The problem posed by this site was how to cover a greasy surface without neglecting the polar groups around it. The target was the PsbP C-terminal domain-containing protein of *Treponema pedis*. Its strands presented Y49, L51, A53 and F60, with F110 and Y114 nearby, while N43, T61 and N85 offered hydrogen-bonding groups, and K27 and E115 carried opposite charges. The binder was a nanobody that met this surface mainly through its long third loop, CDR3. Structures and outcomes alike were computed; no affinity was measured, so every statement about binding is a prediction.

Residues were numbered sequentially along each chain shown, not by an antibody scheme.

Target sequence: MKKMFIAVLFCTLFFAAASAQNSCTDKSGNFTFIMPDGWTAVNVSGAQYKLAAGLTIENFTQNISAVREKYSGTLEEYVEEAKKNILNSEILKEEEFGNDYNAEAKKIVFETVYENLLLKQYLYIFKIDNVCFLFTCSCLADEPEEIEDVFDESMKTFHTLHKEM

Starting nanobody, the first lead: QVQLQESGGGLVQAGGSLRLSCAASGNISSIVATGWYRQAPGKERELVAGIYSDGSTDYADSVKGRFTISRDNAKNTVYLQMNSLKPEDTAVYYCAVVRYIRSPPFPFLLYWGQGTQVTVSS

A model of the two together, with the target as the first chain:
Amino acid sequence: MKKMFIAVLFCTLFFAAASAQNSCTDKSGNFTFIMPDGWTAVNVSGAQYKLAAGLTIENFTQNISAVREKYSGTLEEYVEEAKKNILNSEILKEEEFGNDYNAEAKKIVFETVYENLLLKQYLYIFKIDNVCFLFTCSCLADEPEEIEDVFDESMKTFHTLHKEM
Amino acid sequence: QVQLQESGGGLVQAGGSLRLSCAASGNISSIVATGWYRQAPGKERELVAGIYSDGSTDYADSVKGRFTISRDNAKNTVYLQMNSLKPEDTAVYYCAVVRYIRSPPFPFLLYWGQGTQVTVSS
């Protein structure tokens, strides 16, 4: 009984057309993720950066930023270096994160003060081969806890494209 | 804080032209990207044109050759010249500015204008 592969491919093609609205792919085509419903992909300079923008609440625009960086060390080493760079921040939790593409990841949740705003930031760090992907999902600290579920669902869809596909 | 003032929208016949302006004030020194986005009824907001700190530009395929983004640094203003307008260009046009903060934790800050309506009649 031969089901799912062809249907998945056709659904992917249809979702790729509709996903032009929800899909967030870096300019070089190296990686992609599905941004939350109603979010907007935003360009910045530099092929290593990608941004998705959400709601603006109290003068802060929710966002997901992605930085792609070559790194030959382990995920654990990269995470420890990232933690040293969190200034004026309180780490609230650190946990393993698994996504739909079996990528090894670490998730760090922290609060930071910037320009009189108290932000809550959800850091998702993936290492794939010799490349680390640092996703920072940002909102105001007083937003409902359900925003974390929104970020988790988006980050579960992260995967590399390898251009060979 | 960055404040954005958009202007230049309106009603125009197909084949006509409009020029949109986005003037930025406030903490403008860390701006790395300015872009025009549009949202038609029932559609998602999409990039139309972007201009970046290195002077490079991007355009949506649907507007290439018809629209031009430019920057006047003395006025801190970004322009979108829209020529050969089509009814399909009808939308609310938004200016967006992205700041990048170069100290840990290196946040991106994004600001939207209030939007200006462009209506192209056939």

**Mutant 1: I101M/L110T**

Both changes fell in CDR3. In the starting design, I101 lay against target Y114, while L110 sat among V42, A53 and T61 and hydrogen-bonded to T61 through its backbone. The double mutant was predicted to weaken binding by a wide margin, and the lead was unchanged. No reliable pose was available for comparing contacts. Threonine probably suited the nonpolar surroundings of position 110 less well than leucine, though the two changes were not separated.

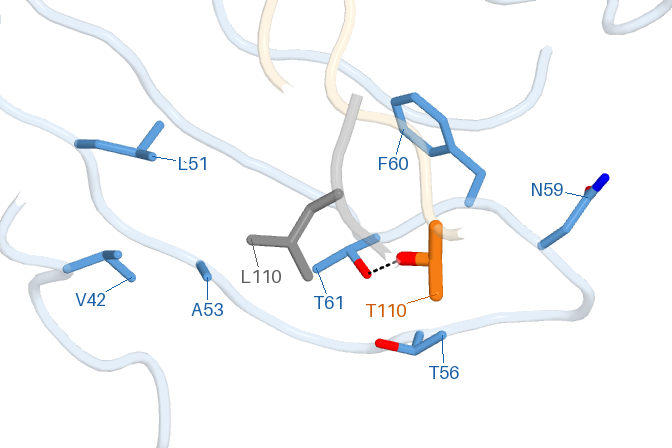
Close-up of L110T, with the old binder side chain in gray, the new one in orange, and target residues including V42, L51, A53 and T61 in blue. Dashes in these pictures mark polar contacts in a single prediction; a bond that most other predictions lack is treated as absent in the text.

**Mutant 2: A33V/V98T**

A33, in CDR1, touched target V44. V98, at the start of CDR3, touched V44 and L51. With both replaced, the mutant underperformed the lead in silico, and the starting design was kept. The new contacts could not be read with confidence. One likely factor was the polar hydroxyl that threonine placed near V44 and L51, but the share due to A33V is unknown.

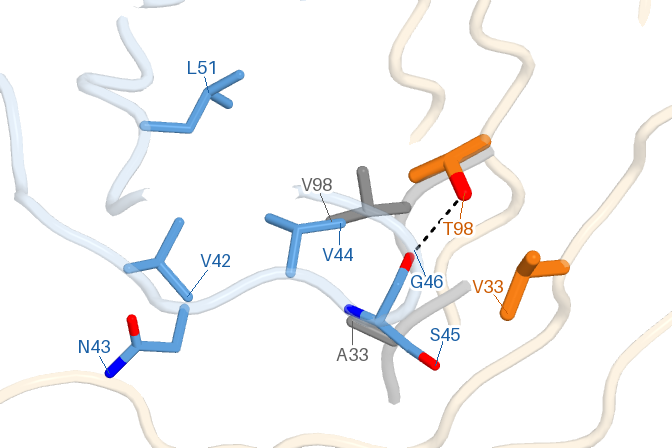
Close-up of V98T and A33V near target residues V42, N43, V44 and L51.

**Mutant 3: D58N**

D58, in CDR2, formed a salt bridge with target K27 and a hydrogen bond to N43. Asparagine is similar in size but uncharged. This single change was expected to reduce affinity, so the lead stayed as it was. The model did not settle on a dependable interface, but loss of the negative charge opposite K27 is a plausible reason.

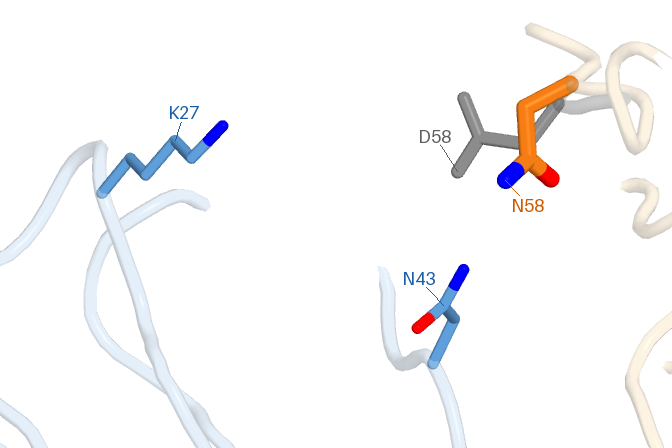
Close-up of D58N with target residues K27 and N43.

**Mutant 4: Y52L**

Y52, also in CDR2, rested on target N43, V44 and S45, a stretch of mixed polarity. Leucine kept a nonpolar side chain there but removed both the aromatic ring and the hydroxyl. Binding was predicted to be much weaker, and the change was not carried forward. Its contacts remained unresolved; leucine was probably too small and too purely greasy to replace tyrosine here.

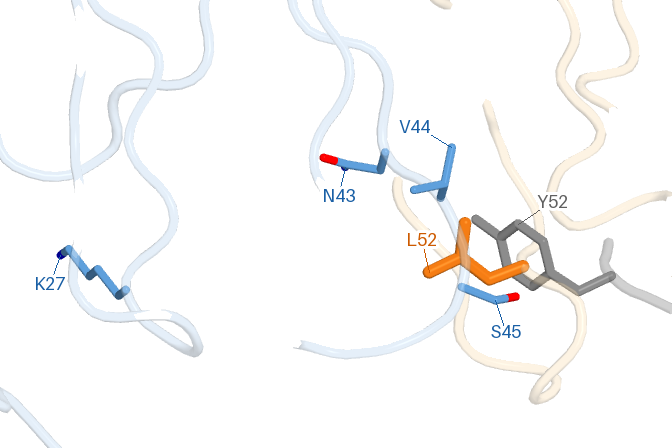
Close-up of Y52L with target residues K27, N43, V44 and S45.

**Mutant 5: F108L**

In CDR3, F108 covered target V44, Y49, L51 and S65, and its backbone hydrogen-bonded to N63. The leucine mutant underperformed in silico, leaving the starting design in the lead. No trustworthy set of new contacts emerged. Since leucine is also hydrophobic, the likely cost was the size and aromatic character of phenylalanine.

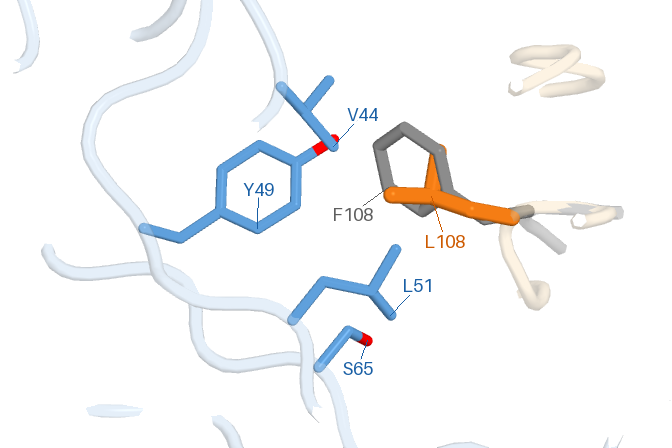
Close-up of F108L with target residues V44, Y49, L51 and S65.

**Mutant 6: D58N/R99S**

This mutant combined the earlier D58N with a change in CDR3. D58 paired with target K27 and also hydrogen-bonded to N43; R99 formed a salt bridge with E115. The pair was expected to reduce affinity greatly, and the lead held. The resulting pose was too uncertain to interpret. Both changes removed a charge that had faced its opposite on the target, which may explain the loss, although R99S was never tested alone.

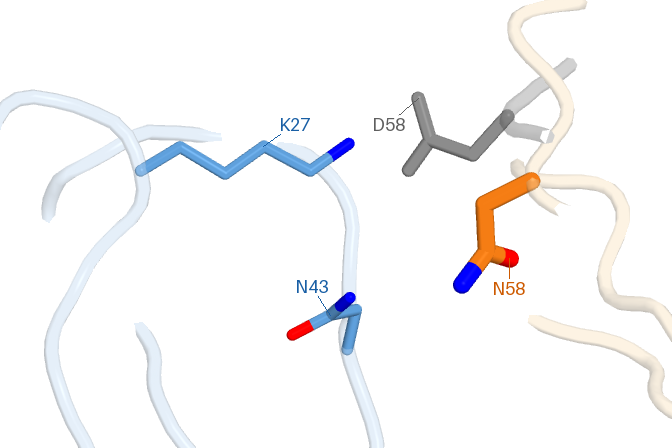
Close-up of D58N, one of the two changes, with target residues K27 and N43.

**Mutant 7: A33Y/P105F**

A33 touched only target V44, and P105, in CDR3, touched F110 and T112. Together, the changes to tyrosine and phenylalanine were predicted to strengthen binding, and this mutant became the current lead.

Y33 now packed against N43 and hydrogen-bonded to it. F105 reached A82, N85, I86, F110, L123, L134 and T136, with a backbone hydrogen bond to T136. Neighboring F106 gained contacts with L119 and Q121, while F108 lost its backbone hydrogen bond to N63. The large aromatic ring at 105 probably helped by covering more nonpolar surface, but the pair does not show how much each change contributed.

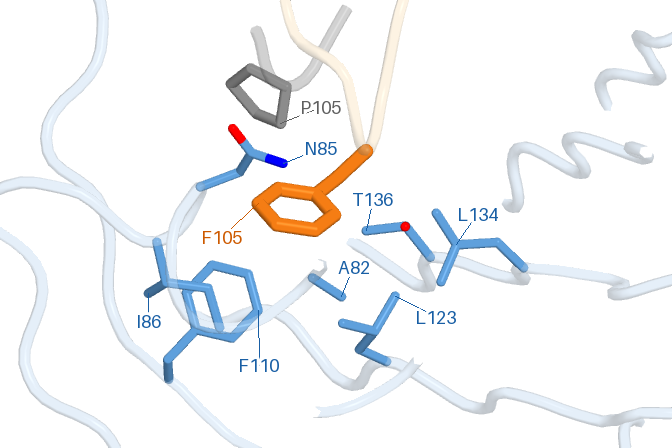
Close-up of P105F, with the old binder laid onto the new pose and target residues including N85, I86, F110, L123 and L134.

**Mutant 8: D58S/F105L**

In the new lead, D58 hydrogen-bonded to target N43, and F105 occupied the broad patch just described. Replacing them with serine and leucine was predicted to weaken binding, so the lead was retained.

S58 made no lasting contact with the target. L105 kept N85, I86 and L123 and the backbone hydrogen bond to T136, but no longer met A82, F110, L134 or the side of T136. Y33 also lost its contacts with N43. Shorter side chains at both positions probably left less of the target engaged; their separate effects cannot be told apart.

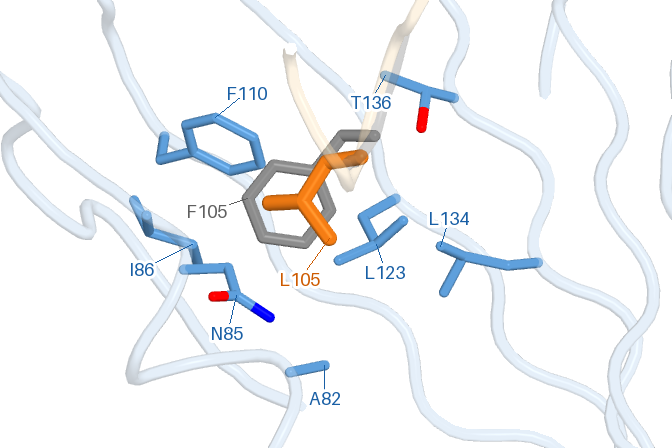
Close-up of F105L with target residues including A82, N85, I86, F110, L123 and L134.

**Mutant 9: Y33F/L110H**

Y33 packed on target N43 and hydrogen-bonded to it, whereas L110 lay against V42, A53 and T61. Phenylalanine removed only the tyrosine hydroxyl; histidine put a polar ring in place of leucine. The mutant fell far behind the lead in silico and was set aside. With no dependable pose, the cause stayed open, but a polar side chain at 110 was a likely liability beside V42 and A53.

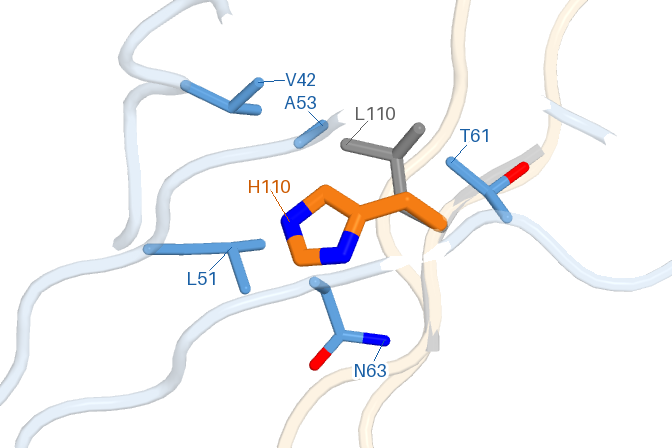
Close-up of L110H, with the mutant laid onto the earlier design's pose and target residues V42, L51, A53, T61 and N63.

**Mutant 10: F105L/P107D**

F105 still spanned its wide patch, from target A82 to T136, and P107 touched Y49 and V67. This time leucine at 105 was joined by aspartate at 107. A large loss of affinity was expected, and the lead did not change. The modelled interface was too unsure to list contacts. Placing a negative charge near V67 was probably unfavorable, though F105L may have contributed as well.

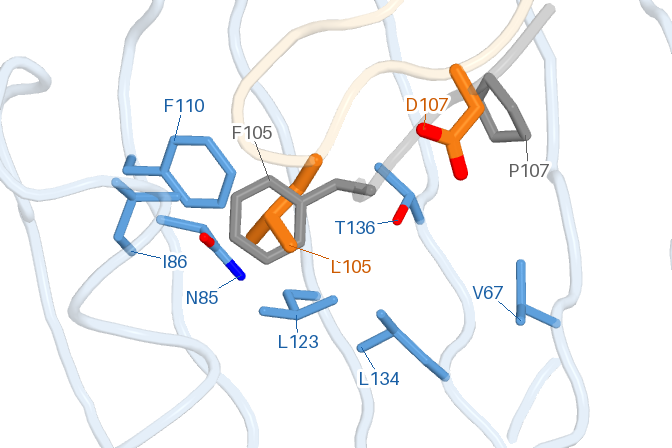
Close-up of F105L and P107D with target residues including V67, N85, F110, L123 and L134.

**Mutant 11: P104S**

P104, in CDR3, packed on target N85. Serine is smaller and polar, and it lacks proline's ring. The single change was predicted to weaken binding strongly, and the lead remained in place. No firm contacts could be assigned to S104. Losing the backbone restraint that proline provides may have mattered, but the model did not show this directly.

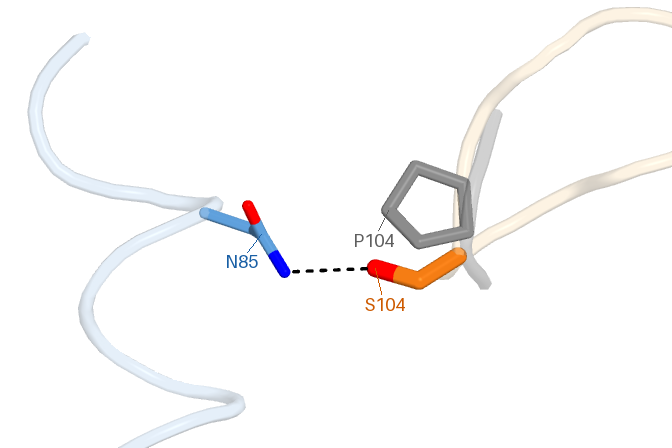
Close-up of P104S with target residue N85.

**Mutant 12: V98Y/F108D**

V98 touched target L51, and F108 packed on V44, Y49 and L51. The mutant put a bulky tyrosine at the first position and a charged aspartate at the second. It underperformed the lead by a large margin in silico and was not adopted. Its pose was unreliable. A negative charge in place of phenylalanine, facing V44 and L51, was the likelier problem, but the effect of V98Y was not isolated.

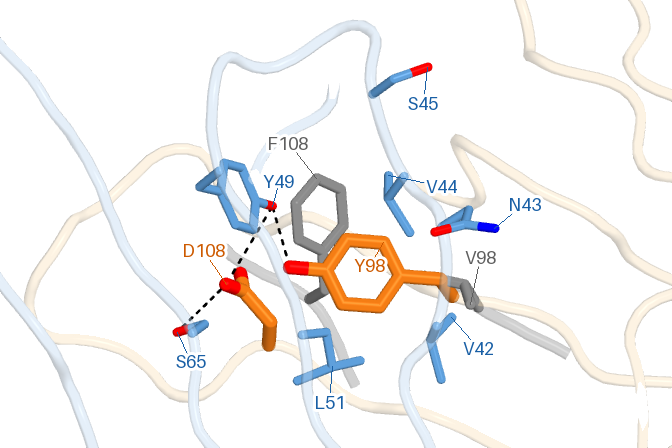
Close-up of F108D and V98Y with target residues including V44, Y49, L51 and S65.

**Mutant 13: F106L**

F106, in CDR3, rested on target L119 and Q121. Leucine was a smaller, non-aromatic but still hydrophobic replacement. The change was expected to enhance affinity, and the mutant became the current lead.

L106 packed on F60 and Y114 instead. The backbone hydrogen bond of F105 moved from T136 to Q121, P107 gained S65, and W112 gained T40. Exchanging a partly polar neighborhood for two aromatic residues probably suited leucine well.

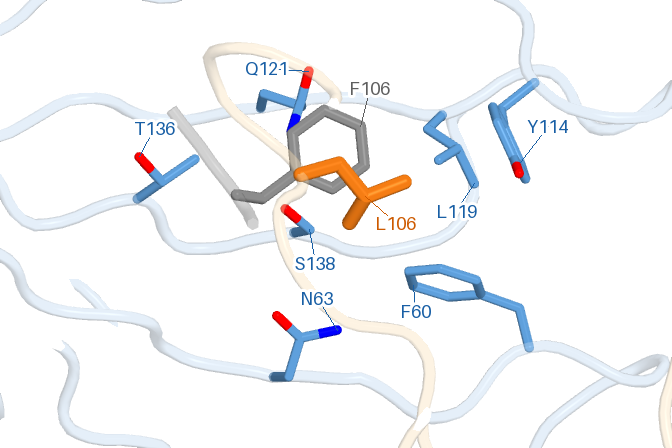
Close-up of F106L with target residues including F60, Y114, L119 and Q121.

**Mutant 14: P104S**

The same proline-to-serine change was tried again, now with L106 present. P104 still packed on target N85. Once more, binding was predicted to be far weaker, and the lead stood. Here the pose could be read: S104 kept its contact with N85, and the backbone of binder Q1 gained a hydrogen bond to E115. These contacts do not explain the loss.

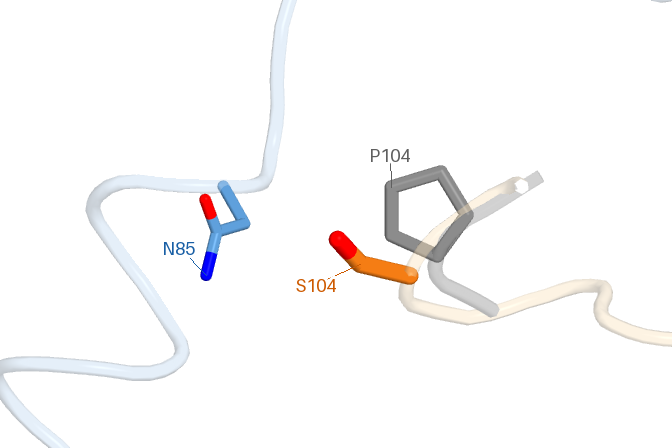
Close-up of P104S with target residue N85.

**Mutant 15: L110V**

L110 packed on target V42, A53 and T61, with its backbone hydrogen-bonded to T61. Valine is slightly smaller and equally nonpolar. The mutant outperformed the lead in silico and replaced it. V110 kept A53, T61 and the backbone hydrogen bond, while contact with V42 gave way to L51. A compact hydrophobic side chain probably fitted this patch better.

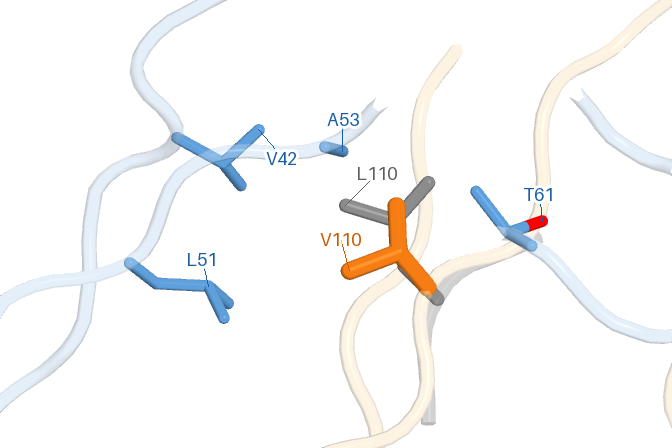
Close-up of L110V with target residues V42, L51, A53 and T61.

**The final design**

The last mutant was the overall best, carrying A33Y, P105F, F106L and L110V. It was predicted to bind far more strongly than the starting design.

Final nanobody: QVQLQESGGGLVQAGGSLRLSCAASGNISSIVYTGWYRQAPGKERELVAGIYSDGSTDYADSVKGRFTISRDNAKNTVYLQMNSLKPEDTAVYYCAVVRYIRSPFLPFLVYWGQGTQVTVSS

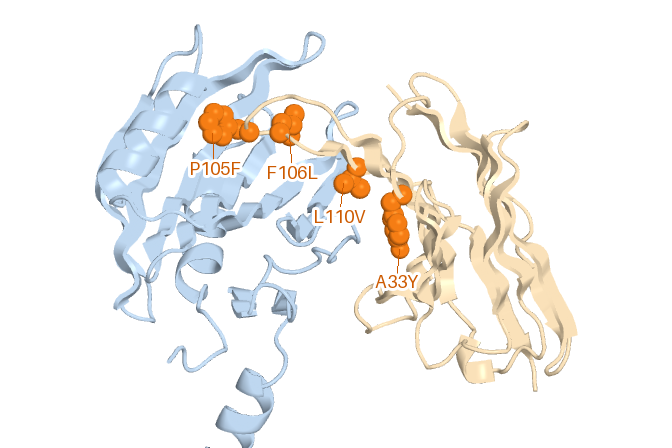
The whole final complex, with the target in pale blue, the binder in pale orange, and the side chains that differ from the start as orange spheres.

**What this target wants from a binder**

The predictions favor a CDR3 that is hydrophobic but varied in size. Position 105 appears to need a large aromatic side chain against F110, L123 and L134; leucine there lost ground both times, though always alongside another change. Position 108 also favors phenylalanine over leucine. Leucine is preferred at 106, near F60 and Y114, and valine at 110, near L51 and A53. Threonine and histidine at 110 appeared only in losing pairs, so polarity there is best avoided, with some doubt.

Around this core, the predictions favor tyrosine at 52, beside V44 and S45, and aspartate at 58, near N43 and K27. Tyrosine at 33 also looks useful beside N43, although it was never tested alone. R99 is worth keeping opposite E115, on evidence from one double mutant. Proline at 104 should stay: serine lost heavily in two different leads, for reasons the contacts leave unclear. Negative charge at 107 or 108 is best avoided, with the caution that each was tested only in a pair.